Glutamate 5-kinase presents a mixed surface, where nonpolar side chains on helices and strands lie among lysines and acidic residues. A binder must cover the greasy patches without stranding nearby charges away from water.

Target sequence: MGYIQDKINAKVPKAFDGKLSDAVRRFTGSREIAGEYDPVTGSSTTTVAYSGRGVFSGYSVQEVDDQHIRRTDVKLSGVLQNELILDADQAPATPKVDDTIDGMLVVNVGQDPAKATWTIQLRRP

Starting minibinder, 72 residues: SSMEEYFQEFAKMSPEEIDKILNEYGDQLPEKVVKMLRMMRDSGGGFDFKSNFYYNTDVMLWLAKLYIVLFL

Backbone model:
Amino acid sequence: MGYIQDKINAKVPKAFDGKLSDAVRRFTGSREIAGEYDPVTGSSTTTVAYSGRGVFSGYSVQEVDDQHIRRTDVKLSGVLQNELILDADQAPATPKVDDTIDGMLVVNVGQDPAKATWTIQLRRP
Amino acid sequence: SSMEEYFQEFAKMSPEEIDKILNEYGDQLPEKVVKMLRMMRDSGGGFDFKSNFYYNTDVMLWLAKLYIVLFL
Repeated sequence: MGYIQDKINAKVPKAFDGKLSDAVRRFTGSREIAGEYDPVTGSSTTTVAYSGRGVFSGYSVQEVDDQHIRRTDVKLSGVLQNELILDADQAPATPKVDDTIDGMLVVNVGQDPAKATWTIQLRRP
Repeated sequence: SSMEEYFQEFAKMSPEEIDKILNEYGDQLPEKVVKMLRMMRDSGGGFDFKSNFYYNTDVMLWLAKLYIVLFL
């Protein structure tokens, strides 16, 4: 029952490097975590940063409900879970609500039924 | 677009080929993708891409991924 997941992970990265490269864009994401004051940085927050790639698009008319999904929201699709990695140590990253991706607020994070990719709802400031 | 090219490859498939995919892998695919495959199957090769305004980028991307997985 994991056949599609395994094959996506094995084959899609090569396609994103090649034939689909015109559709895929790299992005960066970050999360601010409250912590102790750091006199070196002058800050009491720590930034967790990550990067990946995916396809940016709008939401269809049928998806927009003006309560949860707004007409101006951005859908970030096809983010391979094993390609989304923390900048600091290259470990796998998990995107979360309230992260910032390319200057936009993460308002929802979902998975496809194969659990190979993230689908992320972004909201403009 | 490159994703549209993969969509067109699916649109060339016979209804029988599409039905095999639905039967074997349908529970691993998003509902919107399953719906699109059924529409393509039922059109018999004459699917009008432009008249389907429900079609969106993540369905197109999913079909591209599915084509890559199954045939490349």

All structures and binding effects here are computed, and none has been measured. Each candidate is made from the incumbent, the best design so far, and compared with it. Residues belong to the binder unless marked as the target's.

## Candidate 1

S2->A removes a hydroxyl from helix 1, where serine hydrogen-bonds to the target's D22 and K19 backbone. Swap in alanine and predicted binding ends up about the same. A2 rests against target K19, suggesting that the lost bonds are worth little.

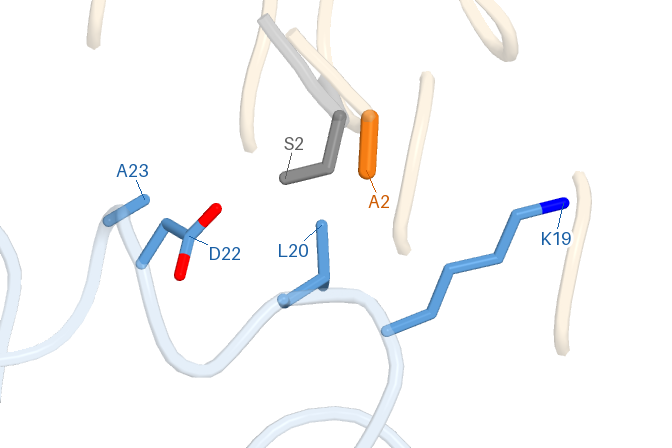
S2->A beside target K19, L20, D22 and A23, with the old side chain gray, the new one orange and target residues blue. Here and below, any dashes link polar atoms that lie close in one sampled model; the text counts only contacts that most of the models share.

## Candidate 2

S2->K/Y25->I/A64->W alters that serine, a tyrosine lying on target Y3 and I4, and an alanine touching target L20. Given these changes, binding is expected to be greatly diminished. No reliable pose emerges. Tryptophan may crowd the interface, but no change can be singled out.

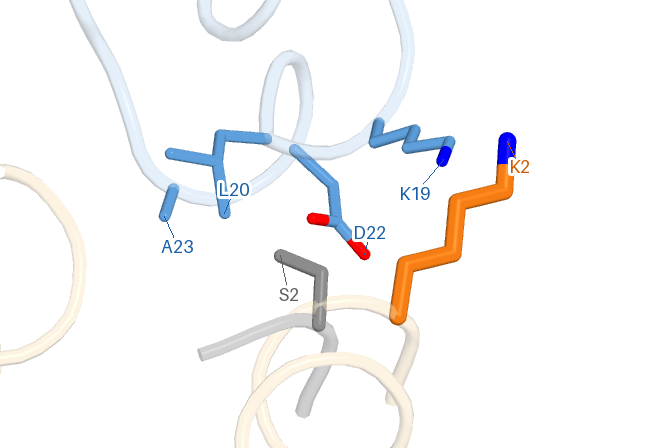
S2->K with target K19, L20, D22 and A23.

## Candidate 3

D27->M/L61->Y replaces an aspartate grazing target P113 and a helix 4 leucine seated on target V55 and S77. This variant brings a large predicted affinity loss. The binder cannot be placed with confidence; possibly the leucine's seat cannot take a rigid ring.

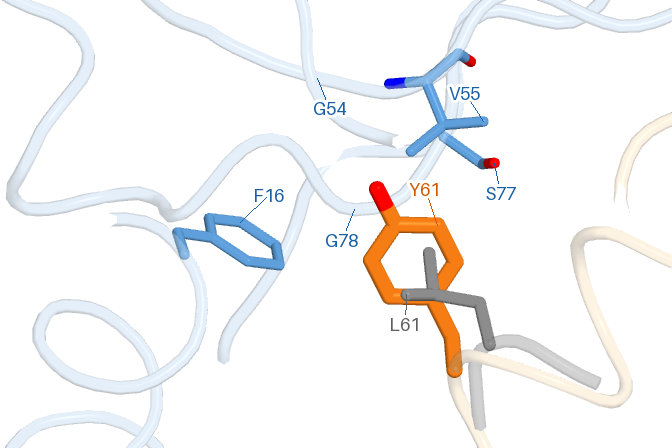
L61->Y with target F16, V55, S77 and G78.

## Candidate 4

D27->M/I68->Y repeats the change near target P113 and replaces an isoleucine touching target K11 and A15. What the pair produces is far weaker predicted binding. The pose is again uncertain. Tyrosine may be too bulky, although M27, shared with candidate 3, could also be responsible.

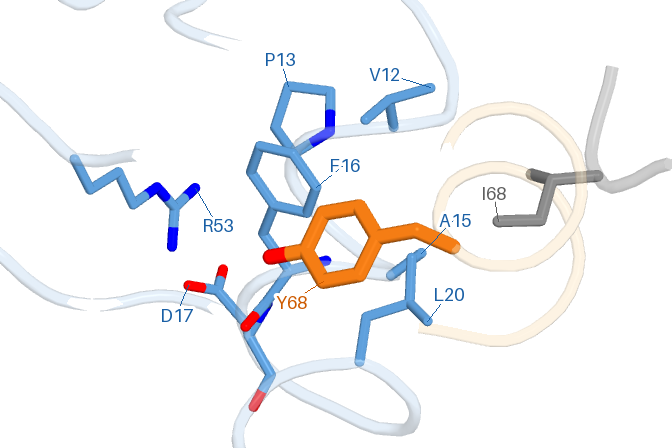
I68->Y laid onto the earlier design's pose, near target V12, A15, F16 and L20.

## Candidate 5

S2->H puts a ring in place of the serine bonded to target K19 and D22. From what the model says, it likely has little effect on binding. Histidine, like alanine, simply leans on target K19, so the hydrogen bonds again look dispensable.

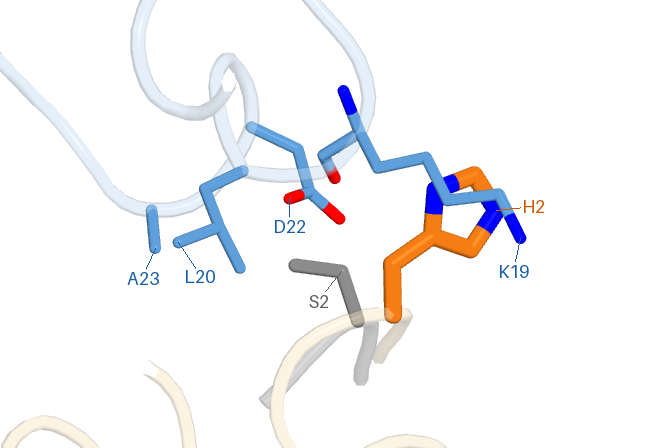
S2->H with target K19, L20, D22 and A23.

## Candidate 6

K65->M changes a helix 4 lysine lying against target V12. Its predicted effect on the target is a large improvement in binding, and it becomes the incumbent. Methionine keeps that contact and L29 now meets target I4, while A64 and I68 leave target L20 and K11, respectively. The likely advantage is covering a nonpolar patch without the cost of stripping water from a charge.

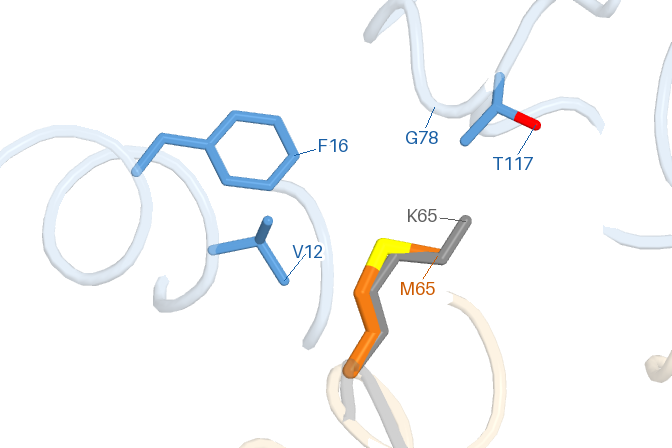
K65->M with target V12, F16, G78 and T117.

## Candidate 7

L66->M/L72->Q replaces leucines that only brush target I4 and K11, respectively. Swap in both and the design is predicted to bind much like the incumbent. M66 settles on target I4 and Q72 forms a backbone hydrogen bond with target K11, but L29 loses its contact. The gains and losses may cancel.

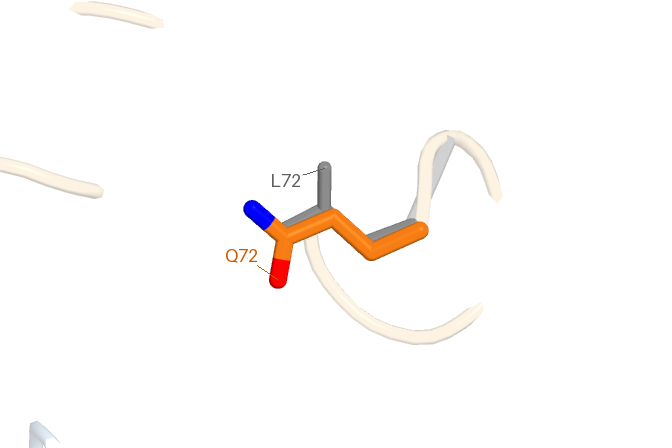
L72->Q, with no target residue near enough to draw.

## Candidate 8

S2->A returns with M65 present, where the serine touches target L20 besides bonding to target K19 and D22. Given alanine, the model expects essentially unaltered binding. A2 touches only target K19, and water plausibly replaces the missing hydroxyl.

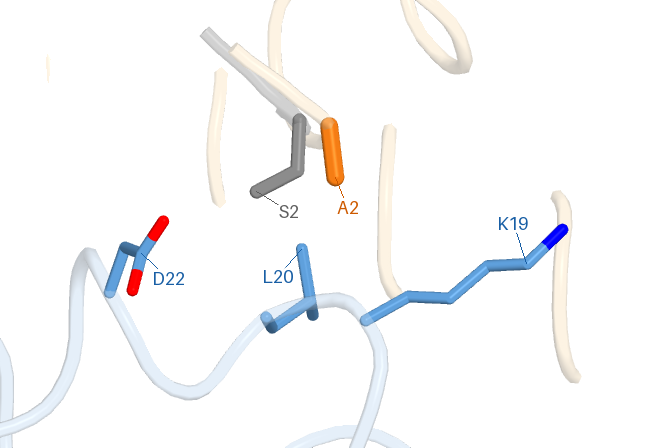
S2->A with target K19, L20 and D22.

## Candidate 9

Y25->F/V69->E alters the tyrosine on target Y3 and I4, and a valine that sits on target K7 and I8 with a backbone hydrogen bond to target K11. The variant shows a large loss of predicted affinity. F25 keeps the ring's contacts, while E69 touches target I4, K7 and I8 and bonds to the last one's backbone. Partly burying a carboxylate probably costs more than that bond returns, though F25 may contribute.

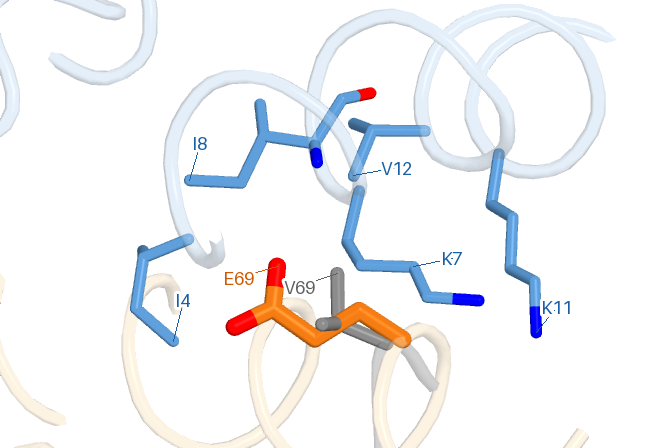
V69->E with target I4, K7, I8, K11 and V12.

## Candidate 10

F53->P changes a loop residue with no lasting target contact. What it produces is about the same predicted binding. Proline merely grazes target Q62, apparently too lightly to matter.

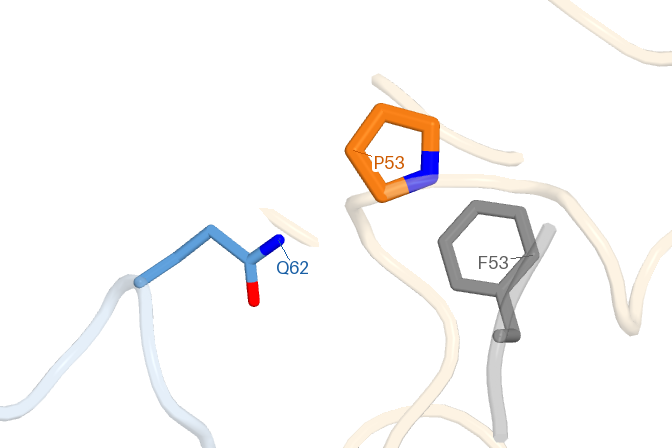
F53->P near target Q62, with the old binder laid onto the new pose.

## Candidate 11

S2->D/L29->F/L66->M alters the serine beside target K19, L20 and D22, and two leucines, the first resting on target I4 and the second skimming it. By the model's account, the set likely diminishes binding. F29 stays on target I4 and M66 reaches target I4 and I8, but D2 loses serine's bonds and M3 leaves target A23. Repulsion between D2 and target D22 is one possible cause, crowding by F29 another.

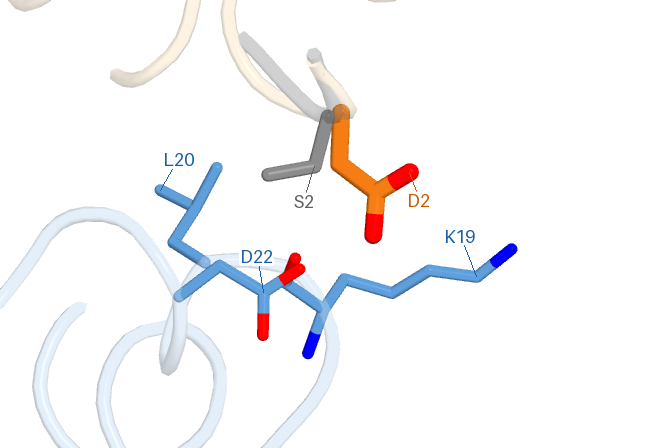
S2->D with target K19, L20 and D22.

## Candidate 12

V69->Q changes only the valine on target K7 and I8. The computed verdict is a large impairment. Glutamine also reaches target I4, but the backbone bond to target K11 disappears, as do Q28's bond to target Y3 and L29's contact. Together with candidate 9, this suggests that a long polar side chain fits poorly here, charged or not.

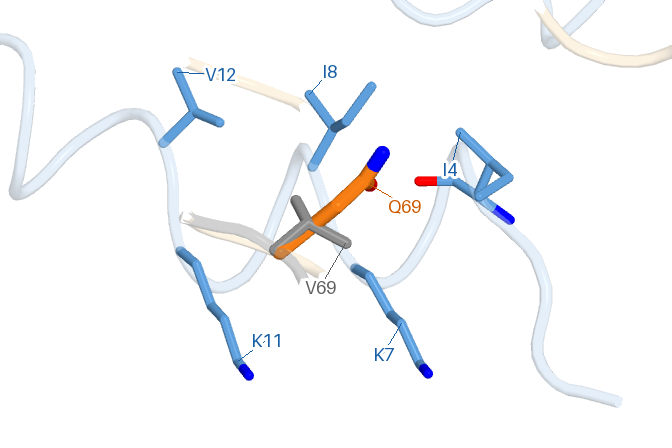
V69->Q with target I4, K7, I8, K11 and V12.

## Candidate 13

S2->A/F7->A trims the serine bonded to target K19 and D22, and a helix 1 phenylalanine with no persistent target contact. Swap in both alanines and the design ends up a stronger predicted binder, the new incumbent. A2 touches target K19, while A7 stays off the interface. Since S2->A alone is neutral, F7->A or the pairing seems responsible, though the contacts do not show how.

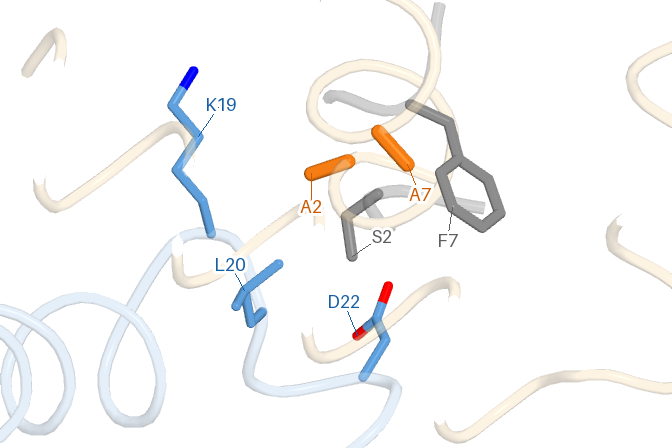
S2->A/F7->A with target K19, L20 and D22.

## Candidate 14

F53->P is tried on this incumbent, whose loop phenylalanine still lacks a steady target partner. Given proline, expected binding is much the same. P53 skims target Q62 and W62 loses touch with target I4, neither with evident consequence.

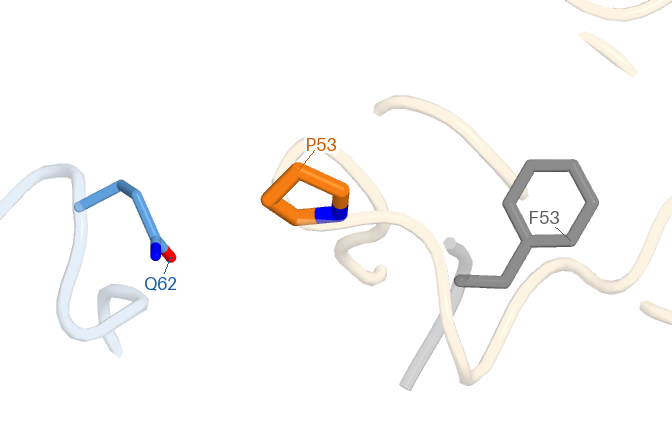
F53->P beside target Q62, with the old binder overlaid on the new pose.

## Candidate 15

M40->I/F53->P/M60->K joins the loop change to replacements in helices 3 and 4; none of the old residues steadily touches the target. This variant gives a predicted affinity gain, and all three changes carry forward. I40 and K60 remain off the interface, and P53 just reaches target Q62. Proline alone is neutral, so the helix changes probably matter, perhaps by steadying the fold; the contacts offer no explanation.

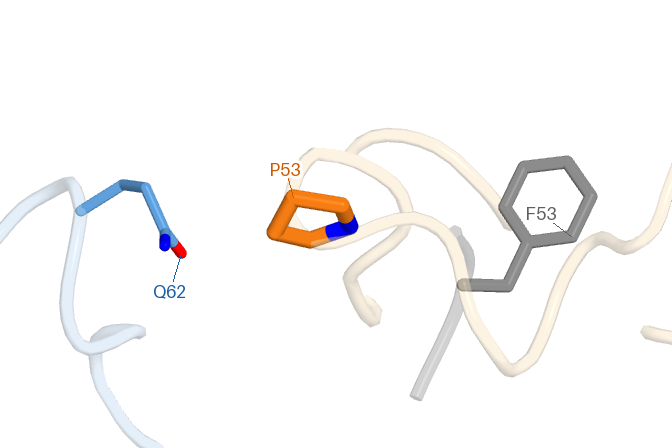
F53->P and target Q62, with the old binder placed on the new pose.

## Candidate 16

Y25->H/L61->M/M65->Y alters the tyrosine on target Y3 and I4, the leucine on target F16, V55 and S77, and the methionine on target V12. What results is much weaker predicted binding. H25 keeps its partners, and Y65 adds target F16 and a backbone bond to target G78. However, M61 loses target F16, Q28 its bonds to target Y3 and I4, and L29 its contact. The larger Y65 may shift the binder, but it is not tested alone.

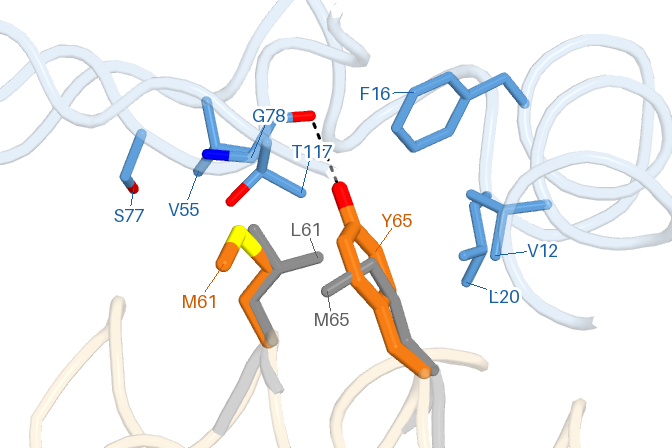
L61->M/M65->Y with target V12, F16, V55, S77 and G78.

## Candidate 17

P53->L/L66->W replaces residues lightly touching target Q62 and I4, respectively. From what the model says, the pair likely diminishes binding greatly. L53 finds no steady partner, and W66 presses on target I4, while Q28 loses its bonds to target Y3 and I4 and M3 leaves target A23. Position 53 tolerates both phenylalanine and proline, so wedging by tryptophan seems the likelier cause.

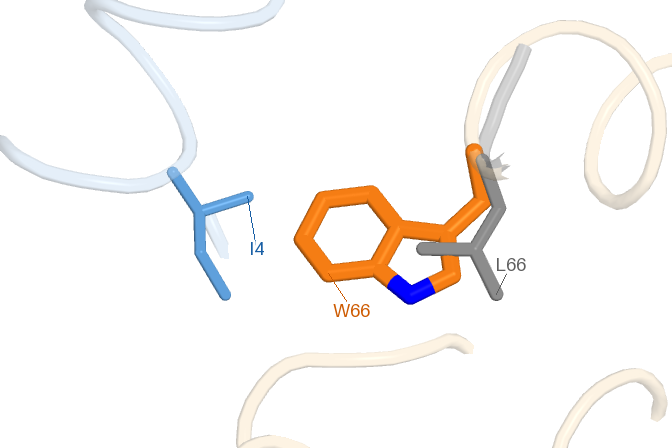
L66->W with target I4.

## What the target wants

The best design is candidate 15, carrying S2->A/F7->A/M40->I/F53->P/M60->K/K65->M. It has a confidently modelled interface and is predicted to bind far better than the start.

Final sequence: SAMEEYAQEFAKMSPEEIDKILNEYGDQLPEKVVKMLRMIRDSGGGFDFKSNPYYNTDVKLWLAMLYIVLFL

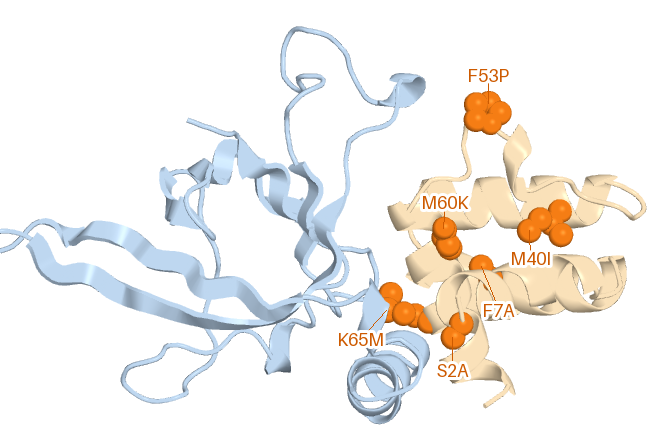
The final complex, with the target pale blue, the binder pale orange and side chains that differ from the start as orange spheres.

The predictions favor a largely nonpolar face on helix 4: leucine at 61 against target F16, V55 and S77, uncharged methionine at 65 on target V12, and compact valine at 69 on target K7 and I8. The evidence is clearest at 65 and 69, each changed alone. W62 on target I8 and I68 on target L20 complete this face, while Y25 and L29 cover target I4.

Polar contacts border it: Q28 bonds to the target's backbone, and K32 and D58 form salt bridges with target E63 and K75, respectively, though these three are never varied. Position 2 needs no hydroxyl, and changes off the interface can help. The predictions disfavor lysine at 65, long polar side chains at 69 and, less certainly because they come only in combinations, bulky new aromatic rings along helix 4.